Editing an antibody Fv against a LysR-type helix-turn-helix domain

The target, an HTH LysR-type domain-containing protein from Actinomycetes, offers a mostly polar helical surface bordered by a short loop. Arginines, glutamines and small hydroxyl side chains dominate, with little exposed hydrocarbon. A binder has to replace the water around those groups while finding something to pack against. The effects below come from predicted structures and outcomes, so real binding may differ.

Target: MSLTALRVFRAVAEQGTFTTAAASLGYTQSAVSRQIAAIERVAGAELLERRRDGVRLTAAGRVVMRCAAVVLDEIDATARELSGLPGEAGTVRLG

Starting Fv: VH: EVQLQQSGAELVRPGALVKLSCKASGFTFTSLEIHWVKQRPEQGLEWIGWINPGNGNTIYDPRFRGKASITADTSSNTAYLQLSSLTSEDAAVYYCATDDESGTAPFVYWGQGTTLTVSA VL: DIQMTQSPSSLFASLGGKVTITCKASQDIDKNLAWFQHKPGKGPRLLIHYADELQPGIPSRFSGSGSGRDYSFSISNLEPEDIATYYCLQDLRGATFGGGTKLEIK

Antibody residues carry HC or LC for heavy or light chain, and unprefixed residues belong to the target. Numbering is sequential along each chain. The incumbent is the best design so far, and each trial edits it.

Trial 1 combines HC N52→S, LC Y50→Q and LC D91→E, and predicted affinity is lower. Originally HC N52 grazes T19 and Q29, LC Y50 lies against R34 and A38, and LC D91 forms a salt bridge with R34 and a backbone hydrogen bond to T28. The variant has no reliable pose, and no single edit can be blamed.

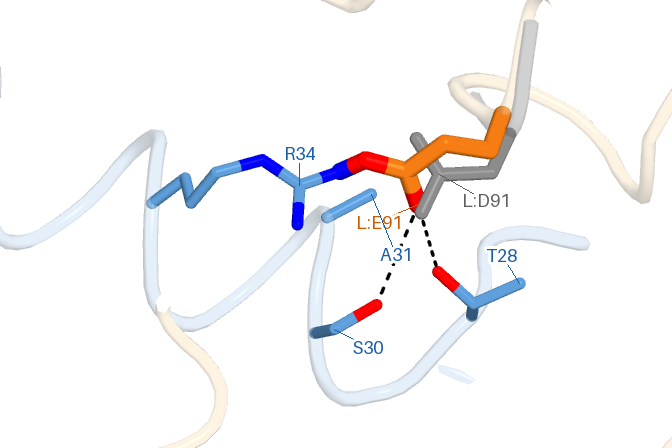
LC D91→E near T28, S30, A31 and R34, with the old side chain gray, the new one orange and the target blue. These views use one predicted model apiece and draw its polar contacts as dashes; the description keeps to bonds found in a majority of the models.

Trial 2, LC L92→D, is predicted to impair binding. This CDR-L3 leucine rests on Y27 in the target's loop. The model cannot place the variant confidently, but a carboxylate is plausibly a poor substitute for hydrocarbon beside an aromatic ring.

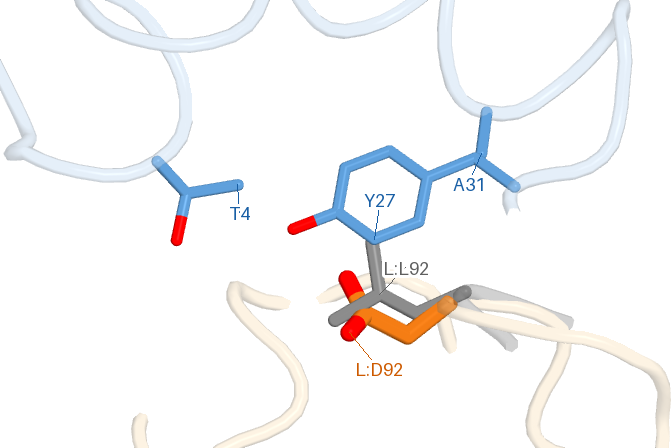
LC L92→D near T4, Y27 and A31, with the variant laid onto the earlier pose.

Trial 3 tests LC Y50→Q alone, and the modelled interface deteriorates. The pose becomes uncertain. The CDR-L2 ring offers R34 and A38 a broad, flat face, which a flexible amide probably cannot reproduce.

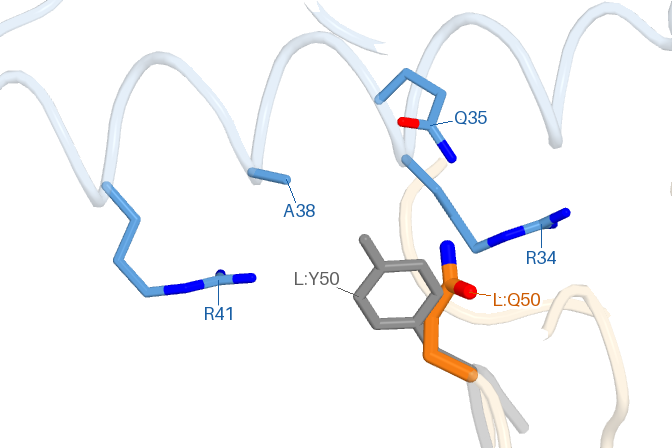
LC Y50→Q beside R34, Q35, A38 and R41.

Trial 4, LC L92→W, is predicted to be harmful and yields no dependable pose. Since both aspartate and tryptophan do worse than leucine, the spot beside Y27 seems to need a hydrophobic group of limited size.

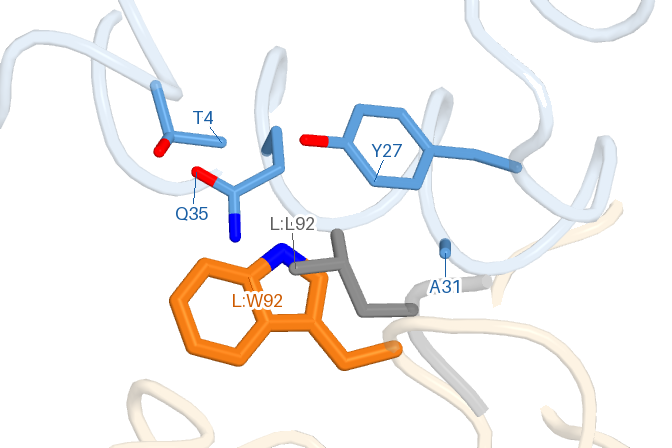
LC L92→W among T4, Y27, A31 and Q35.

Trial 5 makes HC L32→F, and predicted affinity is about the same. Neither side chain at this CDR-H1 position keeps hold of the target. HC N52 gains a hydrogen bond to Q29 without evident benefit, and the starting design remains the incumbent.

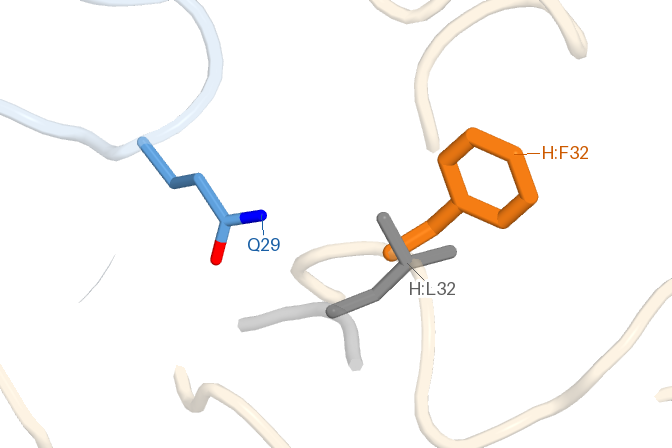
HC L32→F shown with Q29.

Trial 6, HC N52→S, is predicted to improve binding. Where the CDR-H2 asparagine only brushes T19 and Q29, serine hydrogen-bonds to Q29. HC E33 trades packing on T28 for packing and hydrogen bonds at S30, while HC T104 and LC D30 lose backbone bonds to R34 and Q35. Trial 5 also bonds to Q29, so the benefit may lie in the closer fit a smaller residue allows. The serine, evidently masked by its companions in trial 1, is carried forward.

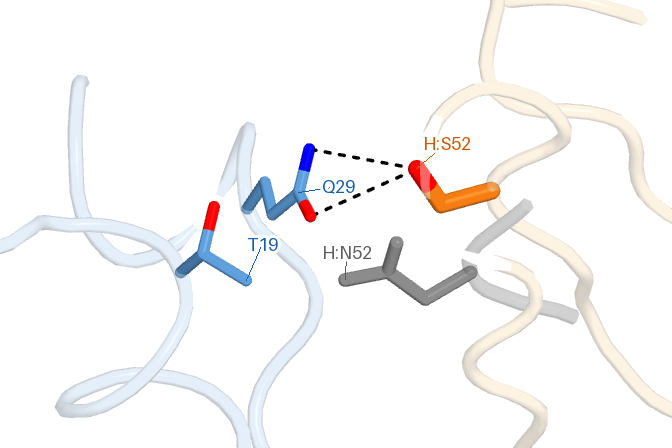
HC N52→S beside T19 and Q29.

Trial 7 brings HC S52→H, HC T104→S and LC L92→V, and the variant is much less likely to bind, by the model. The edits replace the serine bonded to Q29, trim a residue skimming R34, and shorten the leucine now touching T4 and Y27. With no trustworthy pose, their shares are unknown.

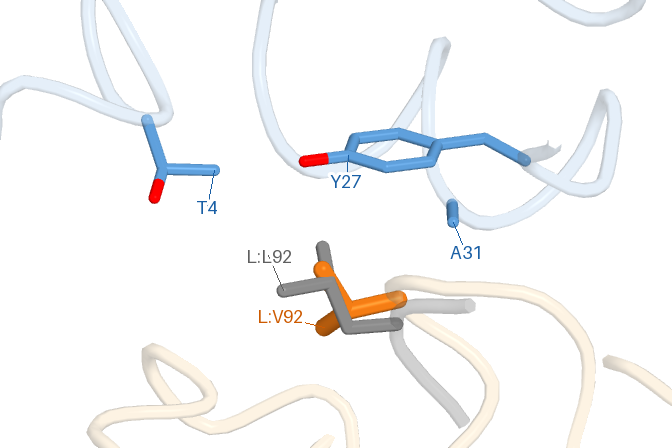
LC L92→V near T4, Y27 and A31.

Trial 8 combines HC T104→D, LC D91→Y and LC R93→F, and predicted affinity is far lower. Tyrosine cannot keep the salt bridge from LC D91 to R34. LC R93 lies on Y27 and hydrogen-bonds to the L25 backbone, and phenylalanine has no side-chain donor. Either loss could matter, though the pose is too uncertain to tell.

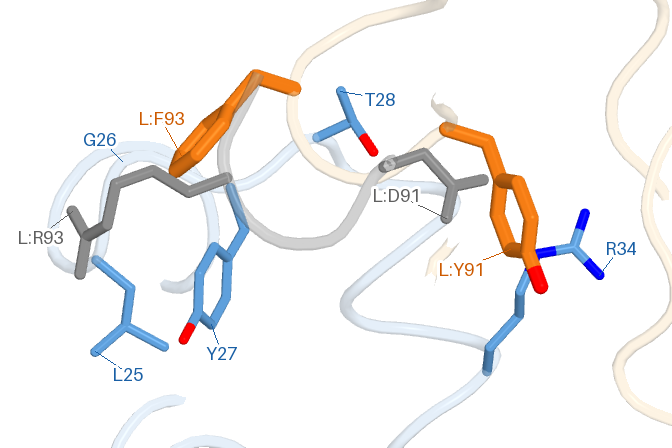
LC D91→Y and LC R93→F with L25, G26, Y27, T28 and R34.

Trial 9, HC S52→Y, is predicted to be very harmful. No convincing pose emerges once a large ring replaces the hydroxyl bonded to Q29. Serine beats both asparagine and tyrosine here, which suggests that room is scarce.

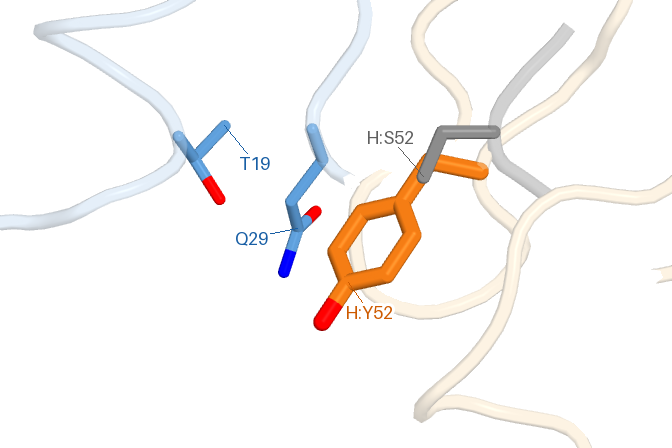
HC S52→Y beside T19 and Q29.

Trial 10 makes HC G103→K, HC T104→L and LC D30→Q, and the modelled interface improves. The old CDR-H3 pair scarcely reaches the helix. Now HC K103 packs against Q29 and S30, HC L104 covers S33 and R34, and their backbones hydrogen-bond to S30 and R34 respectively. Longer side chains appear to fill unused space. LC Q30 keeps T4, drops the bond to S2 and restores a backbone bond to Q35. LC N32 and LC Y50 gain packing on A31 and R34, while HC E33 loses some. All three edits enter the incumbent and share the credit.

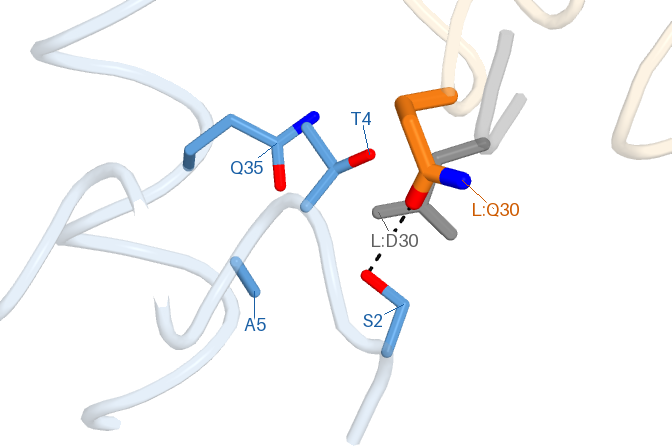
LC D30→Q near S2, T4, A5 and Q35.

Trial 11, with HC K103→S, HC P106→G and LC N32→M, is predicted to impair binding severely. HC S103 loses the lysine's hold on Q29 and S30, although the HC G106 backbone bonds to S30. LC M32 packs along the helix but lacks the asparagine's hydrogen bond to R34. The pose shifts, costing HC L104 its bond to R34 and LC Q30 its contacts with T4 and Q35. The new contacts apparently fail to compensate.

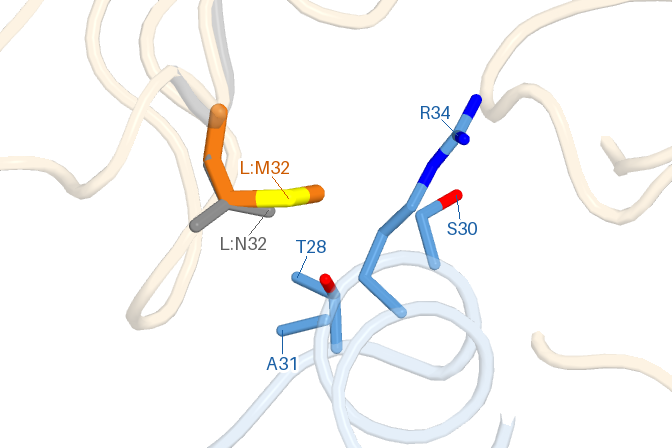
LC N32→M near T28, S30, A31 and R34, with the old binder laid onto the new pose.

Trial 12 introduces HC E33→S, HC L104→V and LC L92→N, and predicted affinity is much lower. Each shortens or polarizes a contact residue: HC E33 bonds to S30, HC L104 covers S33 and R34, and LC L92 lies on Y27 while pairing backbones with T28. The variant cannot be placed with confidence, leaving the cause open.

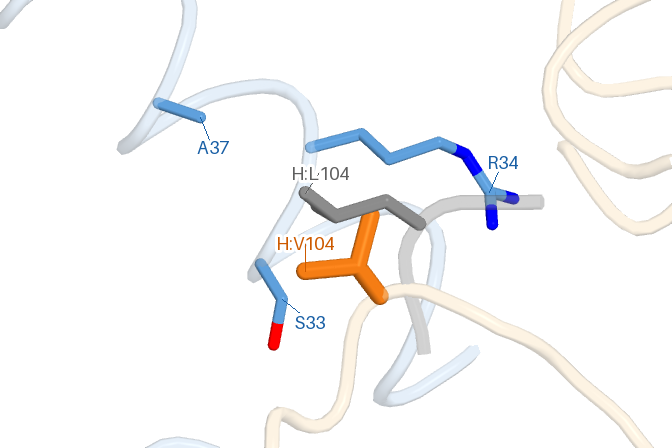
HC L104→V beside S33, R34 and A37.

Trial 13 combines HC L104→R, LC N32→S and LC G94→V, and the modelled interface deteriorates sharply. The leucine's packing gives way to a positive charge near R41, a likely repulsion. LC S32 bonds to Q35 instead of R34, and LC V94 stays marginal at T28. Backbone bonds to S30, Q35 and T28 also disappear, so charge may be only part of the trouble.

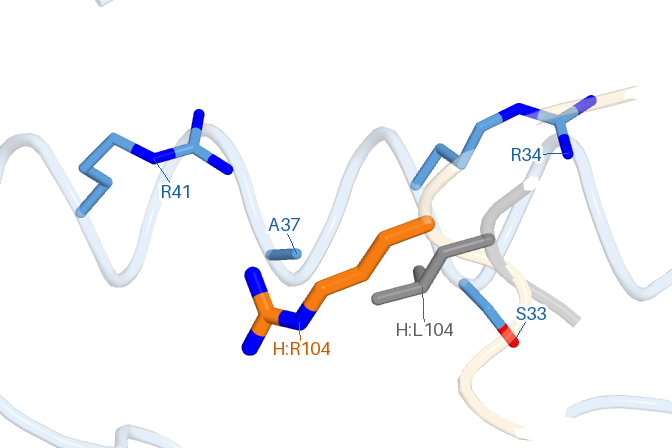
HC L104→R with S33, R34, A37 and R41.

Trial 14 makes LC Q30→N, LC R93→Y and LC G94→N, giving a variant far less likely to bind, by the model. LC N30 keeps T4 but swaps the Q35 bond for one to S2. LC Y93 packs on G26 and Y27 without the arginine's hydrogen bond to the G26 backbone, and LC N94 hardly meets T28. Packing on A31 and R34 is lost too, suggesting a looser light-chain fit.

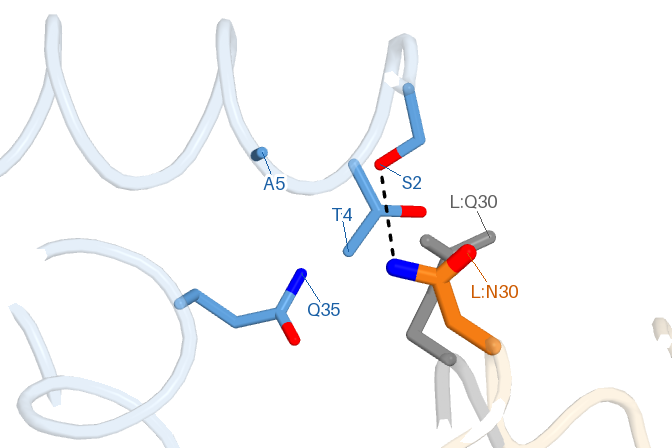
LC Q30→N near S2, T4, A5 and Q35.

Trial 15, HC E33→Y with HC K103→W and LC N32→L, is predicted to be harmful. The pose shifts as HC Y33 spreads over T19, A22, T28 and Q29 and bonds to the A23 and Y27 backbones, while HC W103 reaches F18 and V32. Meanwhile HC D99 loses its bond to S30, HC L104 its packing on S33 and R34, and LC L32 cannot keep the asparagine's bond to R34. The added surface seems not to repay those losses.

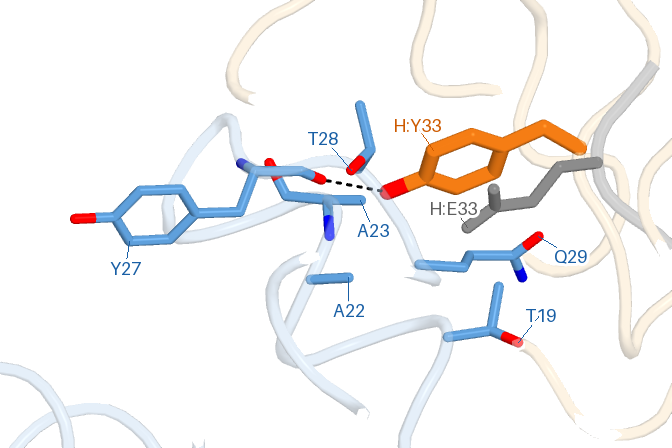
HC E33→Y near T19, A22, A23, Y27, T28 and Q29, with the old binder laid onto the new pose.

Trial 16 brings HC E33→D, HC D99→E and LC Y50→F, and predicted affinity is higher. The shorter HC D33 withdraws from S30, while the longer HC E99 keeps its bond there. LC F50 still covers R34 and A38, implying that the hydroxyl is dispensable. HC K103 trades packing on S30 for a hydrogen bond to Q29, and LC Q30 reaches Y27. Less acidic crowding around S30 might help, but no edit is isolated. All three are kept.

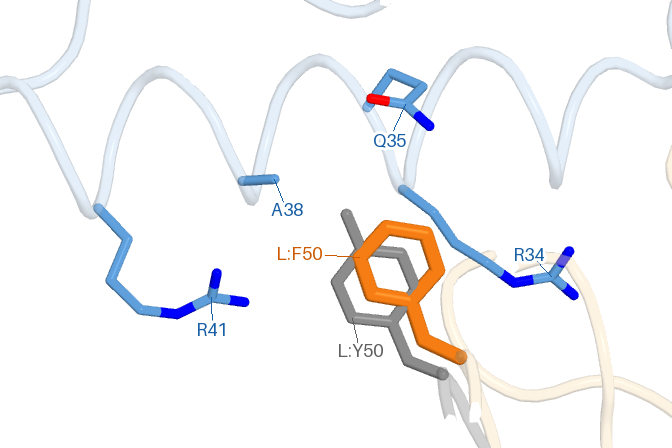
LC Y50→F beside R34, Q35, A38 and R41.

Trial 17 makes HC I34→M, LC R93→K and LC G94→L, and is predicted to be harmless but no help. HC M34 stays off the target and LC L94 only grazes T28. LC K93 retains Y27 but loses the G26 bond, and HC K103 loses its bond to Q29. The contacts do not explain why these losses cost so little. The incumbent stands.

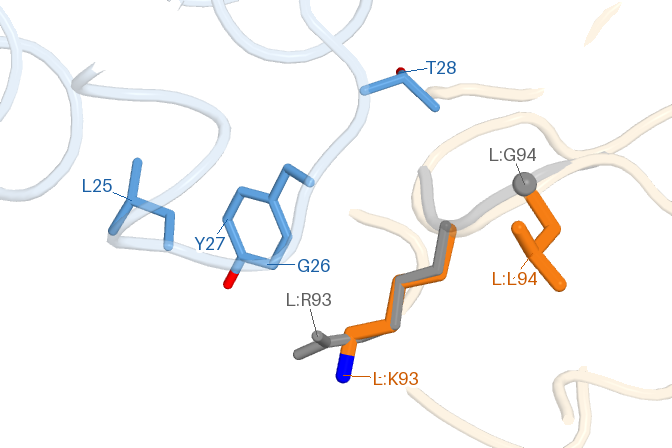
LC R93→K and LC G94→L along L25, G26, Y27 and T28.

The best design is that of trial 16, carrying HC E33→D, HC N52→S, HC D99→E, HC G103→K, HC T104→L, LC D30→Q and LC Y50→F. Its predicted binding is far better than the start's, with moderate confidence in the interface.

Final Fv: VH: EVQLQQSGAELVRPGALVKLSCKASGFTFTSLDIHWVKQRPEQGLEWIGWISPGNGNTIYDPRFRGKASITADTSSNTAYLQLSSLTSEDAAVYYCATEDESKLAPFVYWGQGTTLTVSA VL: DIQMTQSPSSLFASLGGKVTITCKASQDIQKNLAWFQHKPGKGPRLLIHFADELQPGIPSRFSGSGSGRDYSFSISNLEPEDIATYYCLQDLRGATFGGGTKLEIK

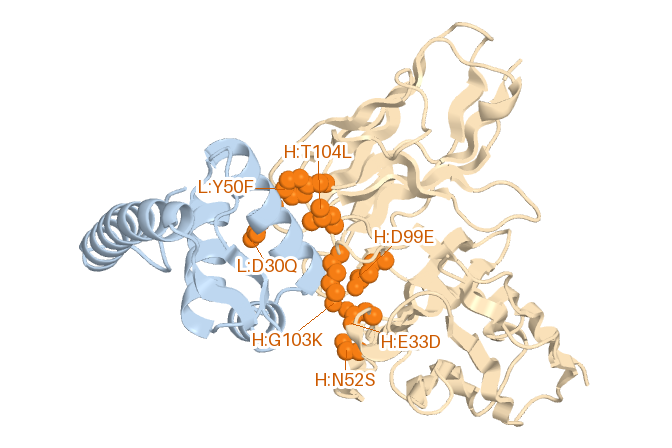
The final complex, with the target pale blue, the binder pale orange and the changed side chains as orange spheres.

The predictions favor surrounding R34 with mixed chemistry: an acid at LC 91, an amide at LC 32, an aromatic ring at LC 50 and leucine at HC 104. The acid at LC 53 pairs with R41. On the Q29 and S30 side they favor a long lysine at HC 103, an acid at HC 99 and a small serine at HC 52, although that serine's direct bond is not among the final contacts. Around Y27 and T28 they favor leucine at LC 92, a long basic side chain at LC 93 and glutamine at LC 30, with HC W50 resting on T28.

Single edits argue against bulk at HC 52, an acid or large ring at LC 92, and glutamine at LC 50. Combined edits suggest, less firmly, avoiding positive charge near R41 and hydrophobic substitutions that sacrifice the polar bonds to S30 and R34.